The binder covers a patch of the target built from helices and the loops between them, where large aromatic side chains lie among greasy ones and charged groups dot the edges. The target is an antitermination protein from Moraxellaceae, possibly one domain of it. The binder is a minibinder of 63 residues. Every structure and binding effect described here was computed; nothing was measured.

Target sequence: MGTDKRLHVLQVVNWKRFSAADWVIQYGVWLNTPTYGQAGAGGGDSSPLAVMIDKADTKKVRQATPIRPDLQINDIEARAVSKVLQEMLARIDLDESRCAWYLILRYEHEWTDKALSIMEQCTIPAARKKQKKALEYFKKRTGCL
Starting binder sequence: SLKEILSKLSNKERIKLAIIFYKLWEEAAKAYNKNKDDEDIKEIVEDLRDILSIIFKAVKIDQ

Folding the sequences together gives this model.
Amino acid sequence: MGTDKRLHVLQVVNWKRFSAADWVIQYGVWLNTPTYGQAGAGGGDSSPLAVMIDKADTKKVRQATPIRPDLQINDIEARAVSKVLQEMLARIDLDESRCAWYLILRYEHEWTDKALSIMEQCTIPAARKKQKKALEYFKKRTGCL
Amino acid sequence: SLKEILSKLSNKERIKLAIIFYKLWEEAAKAYNKNKDDEDIKEIVEDLRDILSIIFKAVKIDQ
Repeated sequence: MGTDKRLHVLQVVNWKRFSAADWVIQYGVWLNTPTYGQAGAGGGDSSPLAVMIDKADTKKVRQATPIRPDLQINDIEARAVSKVLQEMLARIDLDESRCAWYLILRYEHEWTDKALSIMEQCTIPAARKKQKKALEYFKKRTGCL
Repeated sequence: SLKEILSKLSNKERIKLAIIFYKLWEEAAKAYNKNKDDEDIKEIVEDLRDILSIIFKAVKIDQ
């Protein structure tokens, strides 16, 4: 795909820090990290970021310190990952749009390969293939490892 | 709000909604791809995408 104004903004992020899988894993960790007094992250529109803020609540007692990989990305990087996934969802190419949902379901919502296979009405190995394909779309958009 | 409605549903009902709205989103996206200058279809795709984000967040998957 050609140059998009949103891709220009994403060039501020050093995508070579991580592989596609690591980027989406880190995004999932960031989504589940307690908010330390920061409000208003994300817009008032229907972005995945706005949904994340609504879900998290301002009181994080039950979610404090879950066992996860250490968070290694900042808010700017997390928002950039969100923006890439949002742009994949908006693509005219339905295959890429589905791939965005596969990444969101797998890494943000922690859906299993089995759950994804049920929704897609496919086998578990096929669901794994779809996730691998989704990571390749993400890599193509960002140039990450 | 949609979050309040979802909170009153069982997880089984939430999964059913997720599947229904995913299929609706898929059909709307196909229609948009066939007529890319249709702003009404575009709005439907965007609305369904937003609804799905909320529903998926409410679904609990334990295998």

On the target, helix residues L94, R98, W101, L105, H109 and M119 formed much of the patch, with loop residues R91, I92, D93 and W111 beside them. The binder met it mainly with its second and third helices. From helix 2, binder Y22 and W25 lay against target W101, E26 paired its negative charge with the positive R98, and N33 reached I92. From helix 3, R49, L52 and F56 also touched W101. Binder V59 and I61, in the loop after that helix, leaned on target W111. This design was the first incumbent, and each variant below was compared with the incumbent of its moment.

The first variant carried F56->M. Binder F56, on helix 3, touched target W101, L105, H109, W111 and M119, a largely aromatic and hydrophobic pocket. The variant was inferior by the score, and the incumbent stayed. No trustworthy placement emerged for M56, so its contacts cannot be read. A likely reason is the loss of an aromatic ring among aromatic neighbors.

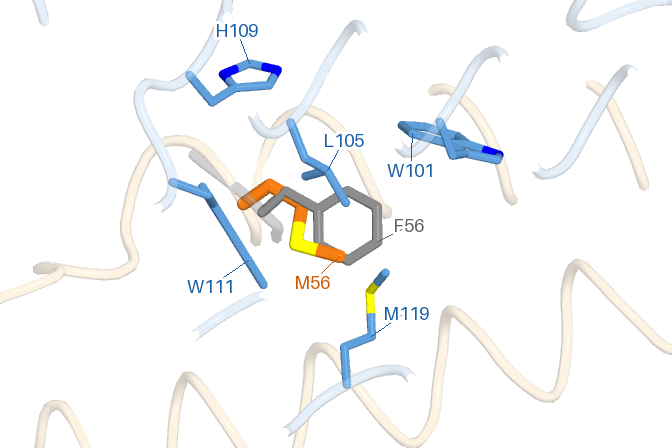
Close-up of F56->M, with the old side chain in gray, the new one in orange and target residues W101, L105, H109, W111 and M119 in blue. These views use one predicted model apiece and draw its polar contacts as dashes; some don't hold up in repeat predictions, and the text doesn't count them.

Next came L52->A + F56->L, two replacements on helix 3. Binder L52 rested on target W101, while F56 filled the same pocket as before. The pair was predicted to destabilize the complex by a large margin and was dropped. The model gave no reliable position for either new side chain. Both replacements removed bulk, which probably left the hydrophobic surface less well covered, but the loss cannot be divided between them.

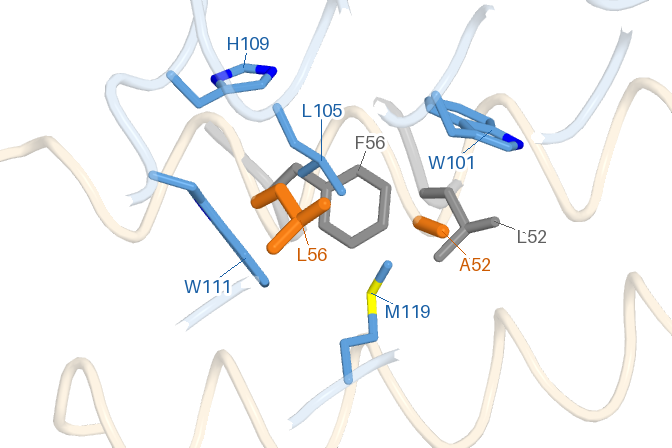
Close-up of L52->A + F56->L, the variant laid onto the earlier design's pose, with target residues W101, L105, H109, W111 and M119.

L52->F then tested position 52 alone. The leucine there touched target W101, and the replacement was larger and aromatic. This variant was expected to be a much weaker binder, so the leucine was kept. Again the new contacts could not be read with confidence. The extra bulk of phenylalanine may not have fitted the space that leucine occupied.

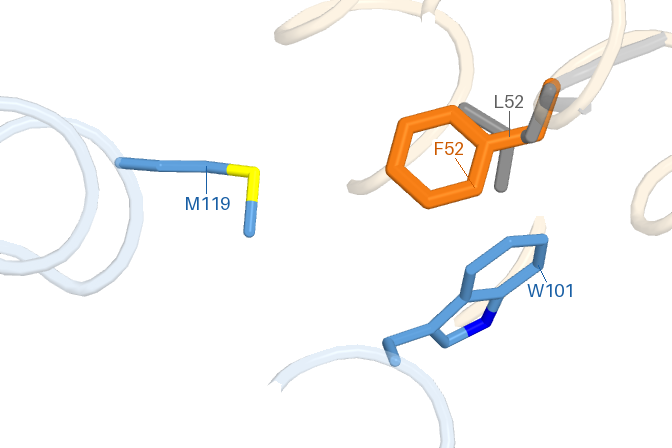
Close-up of L52->F, the variant laid onto the earlier design's pose, with target residues W101 and M119.

In N33->E, the change fell near the end of helix 2. Binder N33 hydrogen-bonded to the backbone of target I92 and lay against that residue's side chain. By the score the variant was far superior, and E33 was carried forward. The binder settled into a shifted placement, where E33 hydrogen-bonded to the backbone of target L94 and touched its side chain, despite sitting near the like-charged D93. Binder K30 also no longer crowded the positive R98, which may have helped. With the whole placement altered, the contacts give only a partial explanation.

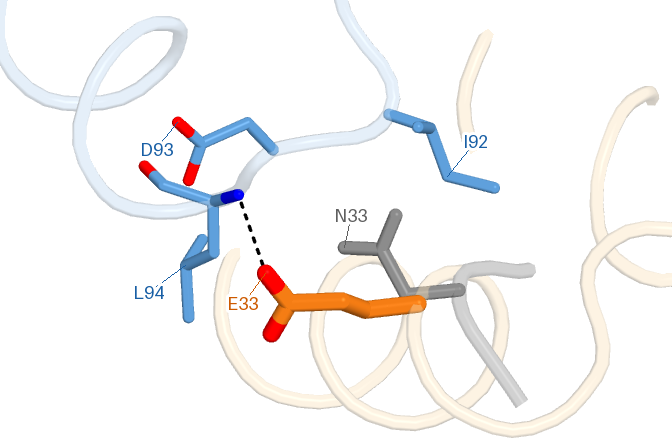
Close-up of N33->E, with target residues I92, D93 and L94.

L52->V returned to helix 3, with E33 now in the incumbent. Binder L52 still rested on target W101, and valine is a slightly smaller hydrophobic residue. The variant was predicted to destabilize the complex strongly, and it was set aside. V52 kept its contact with W101, but binder I19 on helix 2 lost its hold on target M119. The shorter side chain perhaps filled the space less completely.

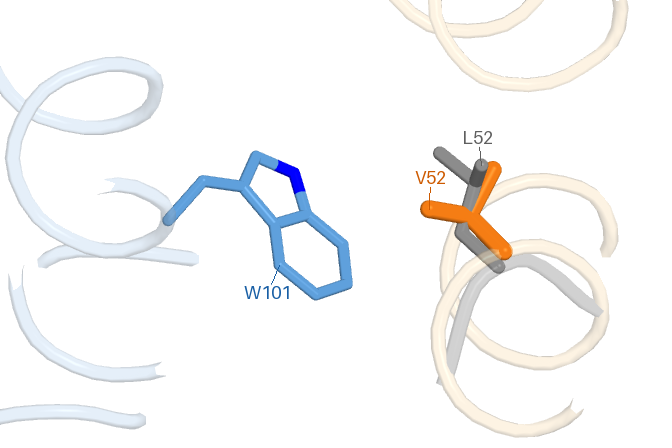
Close-up of L52->V, the old binder laid onto the new pose, with target residue W101.

With E26->A, a charged residue on helix 2 gave way to a small neutral one. Binder E26 had formed a salt bridge with target R98. The variant was expected to be a weaker binder, and E26 remained. A26 made only marginal contact with target L94 and R98. The lost charge pairing is the likeliest reason.

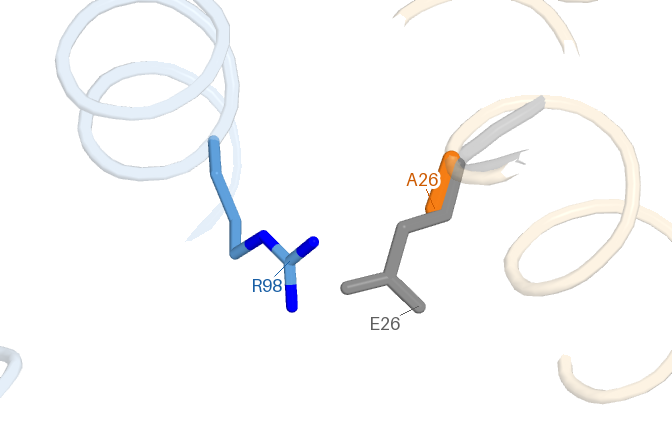
Close-up of E26->A, the old binder laid onto the new pose, with target residue R98.

The loop after helix 3 was changed by I61->T. Binder I61 touched target W111, T112 and A115. This variant came out inferior by the score, leaving the incumbent in place. T61 gained a hydrogen bond to the backbone of target E110 and still met W111, but it no longer reached T112 or A115. The hydrogen bond apparently did not repay the lost hydrophobic contact.

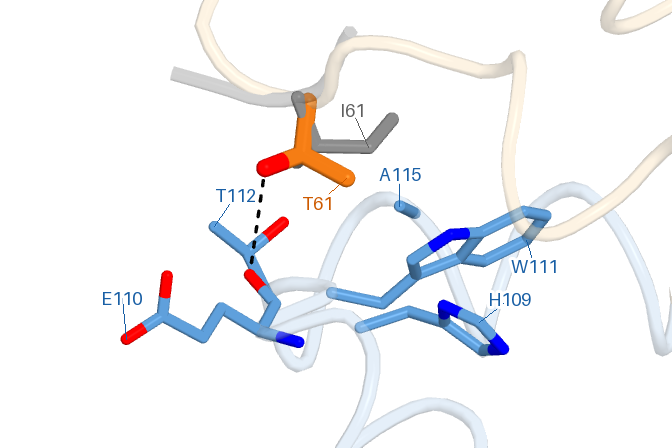
Close-up of I61->T, with target residues H109, E110, W111, T112 and A115.

A29->H placed a larger, polar ring on helix 2. The alanine had only grazed target L94. The variant was predicted to stabilize the complex, and H29 joined E33 in the incumbent. H29 hydrogen-bonded to the backbone of target R91 and I92 and rested against I92 and L94. Elsewhere, binder R49 gained a hydrogen bond to the backbone of L89, while E26 came near the like-charged E120. A plausible reason is that histidine offered both size and polarity where alanine offered little of either.

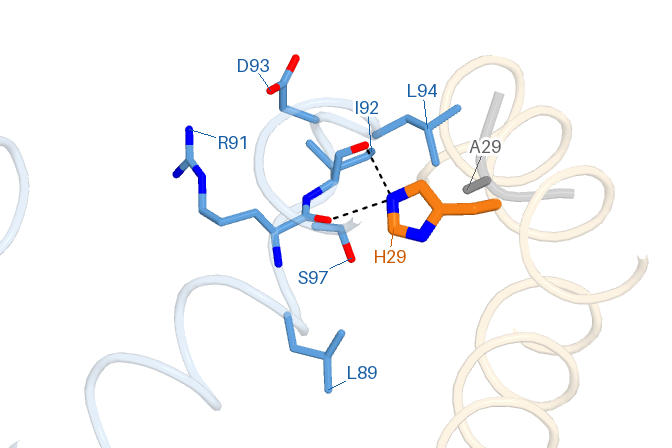
Close-up of A29->H, with target residues L89, R91, I92, D93, L94 and S97.

E33->K reversed the charge at position 33. Binder E33 touched target I92 and L94, hydrogen-bonded to the backbone of L94 and sat near the negative D93. The variant was expected to be a weaker binder, and the glutamate stayed. K33 kept only the contact with I92. Lysine's positive charge might have been thought to suit D93, yet no pairing appeared, and the contacts do not fully account for the result.

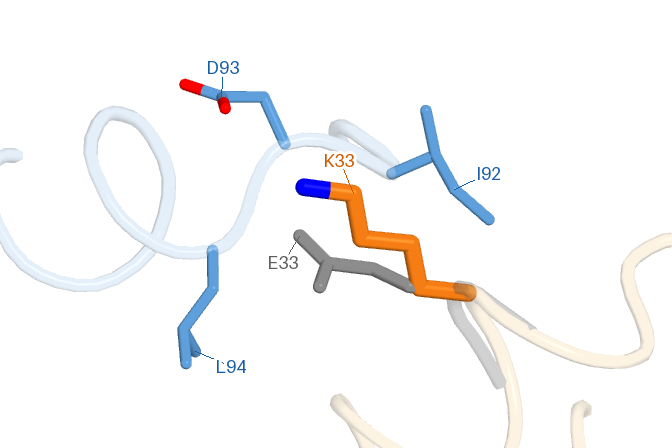
Close-up of E33->K, with target residues I92, D93 and L94.

Y22->L exchanged an aromatic residue on helix 2 for an aliphatic one. Binder Y22 lay against target W101, M119 and E120 and hydrogen-bonded to E120. By the score the variant was far inferior, so Y22 was retained. L22 met target R98 and M119 but not W101, and binder R49 lost its contacts with L89 and A90. Without its ring and hydroxyl group, the side chain probably suited this aromatic and polar corner less well.

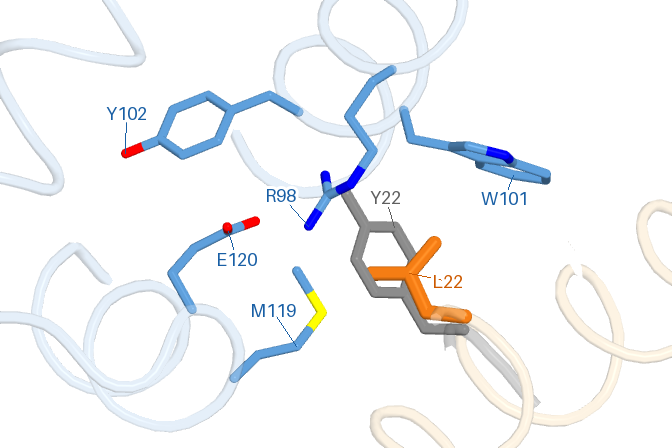
Close-up of Y22->L, with target residues R98, W101, Y102, M119 and E120.

I61->V was a smaller step in the loop, from one branched hydrophobic residue to another. Binder I61 again touched target W111, T112 and A115. The variant was neither stronger nor weaker to any clear degree in the prediction, and isoleucine was kept. V61 held on to W111 and T112 and gave up A115. Its similar hydrophobic character probably explains the near tie.

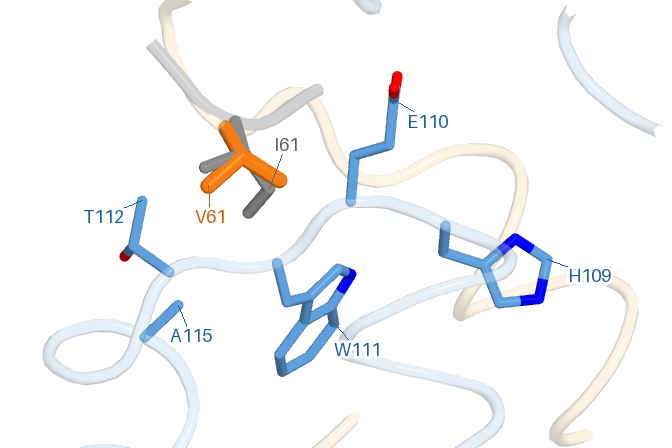
Close-up of I61->V, with target residues H109, E110, W111, T112 and A115.

Y22->I brought a branched aliphatic residue to position 22. The tyrosine's contacts were those already described: target W101, M119 and E120, with the hydrogen bond to E120. This variant was predicted to destabilize the complex by a wide margin, and it was not adopted. The placement shifted, leaving I22 against R98 alone. Binder I15 gained contact with target W111, A115 and I118, but W25 lost L94 and R98. As with leucine, the missing aromatic ring is a likely cause.

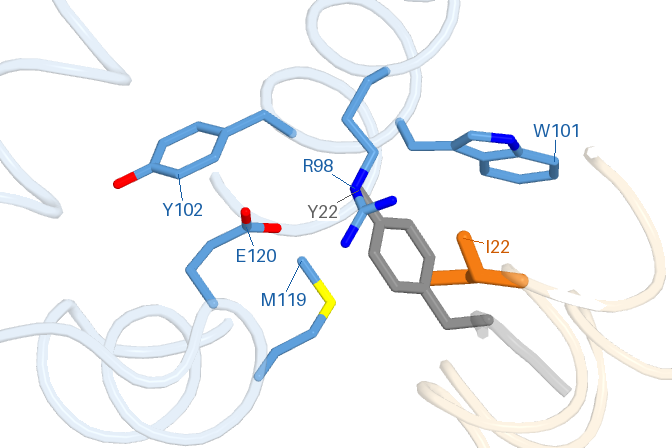
Close-up of Y22->I, with target residues R98, W101, Y102, M119 and E120.

E33->A + D62->E combined a change on helix 2 with one beside the binder's C-terminus. Binder E33 had its contacts with target I92 and L94, while D62 held no lasting contact with the target. The pair was predicted to leave binding about where it was, and the incumbent stood. A33 touched only I92, and E62 remained free of the target. The lost contacts at position 33 therefore had little net effect here, though the two replacements could not be separated.

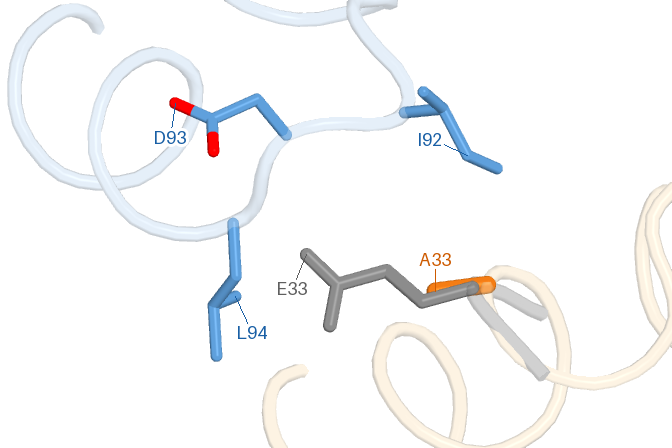
Close-up of E33->A, with target residues I92, D93 and L94.

I19->R + V59->E put charged side chains at two hydrophobic positions. Binder I19, on helix 2, touched target M119, and V59, in the loop after helix 3, leaned on W111. The variant was expected to be a far weaker binder, and neither change was kept. R19 reached target M119 and Q121, whereas E59 only skimmed W111. Charge probably sat poorly on this greasy surface, but which replacement did more harm is unknown.

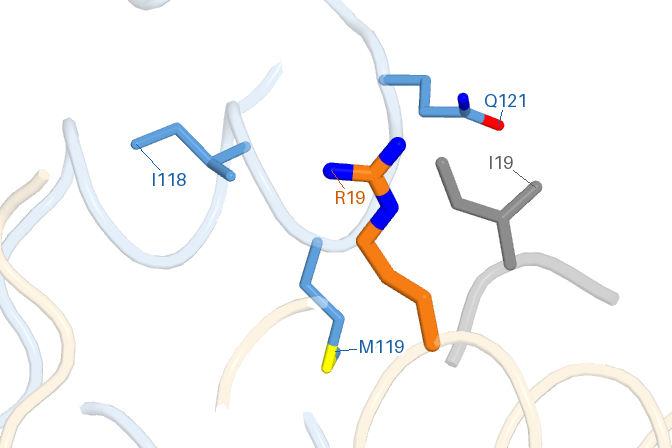
Close-up of I19->R, with target residues I118, M119 and Q121.

D62->T changed the residue near the C-terminus by itself. Binder D62 made no lasting contact with the target. The score put the variant level with the incumbent, which was left as it was. T62 came only lightly near target T112. A position so loosely engaged would be expected to matter little.

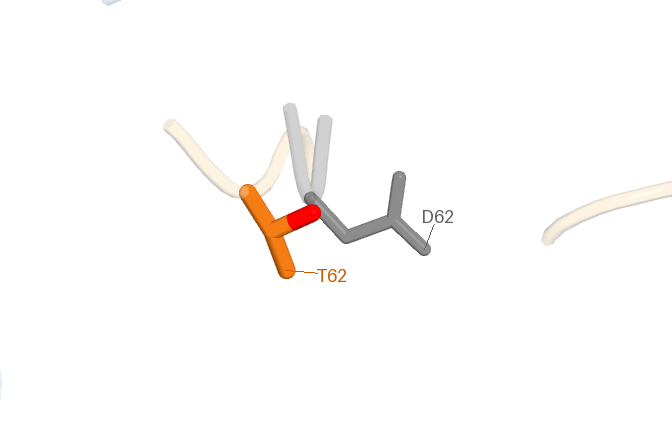
Close-up of D62->T, with no target residue close enough to be drawn.

I15->M + Y22->W made two replacements on helix 2. In the incumbent, binder I15 had no stable contact with the target, and Y22 touched W101, M119 and E120, with its hydrogen bond to E120. The variant was superior by the score, and both replacements were carried forward. M15 now met target W111 and I118. W22 touched R98, W101, Y102, M119 and E120, though the hydrogen bond was gone. Binder H29 lost I92 and R49 lost A90. Broader hydrophobic contact may explain the gain, but the credit belongs to the pair.

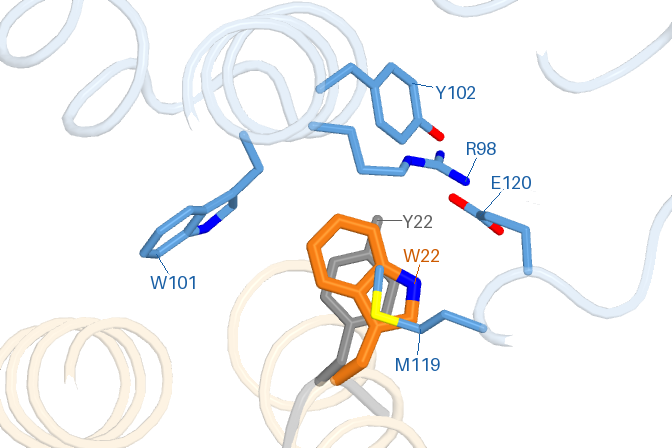
Close-up of Y22->W, with target residues R98, W101, Y102, M119 and E120.

I61->M put a longer, flexible hydrophobic residue in the loop. Binder I61 now touched target W111 and T112. The variant was predicted to bind about as well as the incumbent, and I61 stayed. M61 added contact with A115, while binder K23 lost a hydrogen bond to target Q121. Those two changes may roughly offset each other.

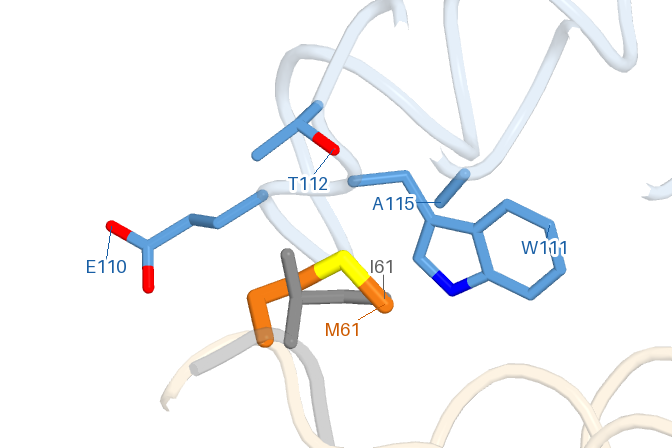
Close-up of I61->M, with target residues E110, W111, T112 and A115.

The best design overall was therefore the incumbent carrying I15->M, Y22->W, A29->H and N33->E. It was predicted to bind far more strongly than the starting design.

Final binder sequence: SLKEILSKLSNKERMKLAIIFWKLWEEAHKAYEKNKDDEDIKEIVEDLRDILSIIFKAVKIDQ

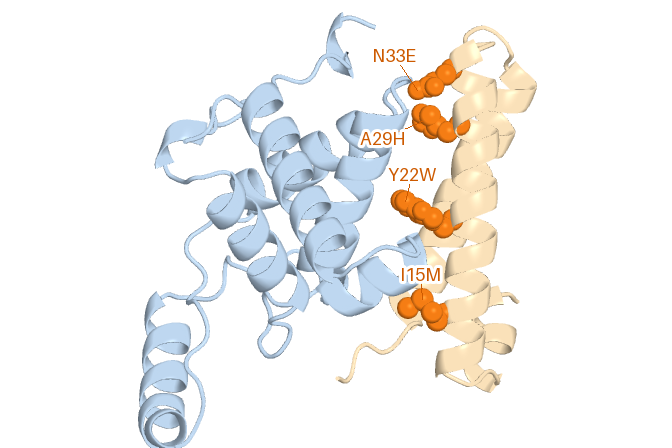
The whole final complex, with the target in pale blue, the binder in pale orange and the side chains that differ from the start shown as orange spheres.

For this target, the predictions favor a hydrophobic and aromatic core around target W101, W111 and M119. Binder position 22 wants an aromatic side chain: tyrosine served well, tryptophan appeared in a better pair, and leucine and isoleucine both fell far behind. Position 52 favors leucine, since valine and phenylalanine were each much worse. At position 56 phenylalanine was preferred to methionine; leucine there was tried only alongside L52->A.

Around that core, polar groups need particular partners. Glutamate at 26 suits target R98, and histidine at 29 suits the exposed backbone of R91 and I92. At position 33 glutamate was far better than the original asparagine and lysine was worse, while alanine appeared tolerable in a pair whose other change was probably minor.

Position 61 asks for a hydrophobic side chain but is relaxed about its shape: isoleucine, valine and methionine were near equals, and threonine was worse. Position 62 seems to matter little. Methionine at 15 is promising but was never tested apart from tryptophan at 22. Charge at 19 and 59 is best avoided, with the caution that those two changes were only tried together.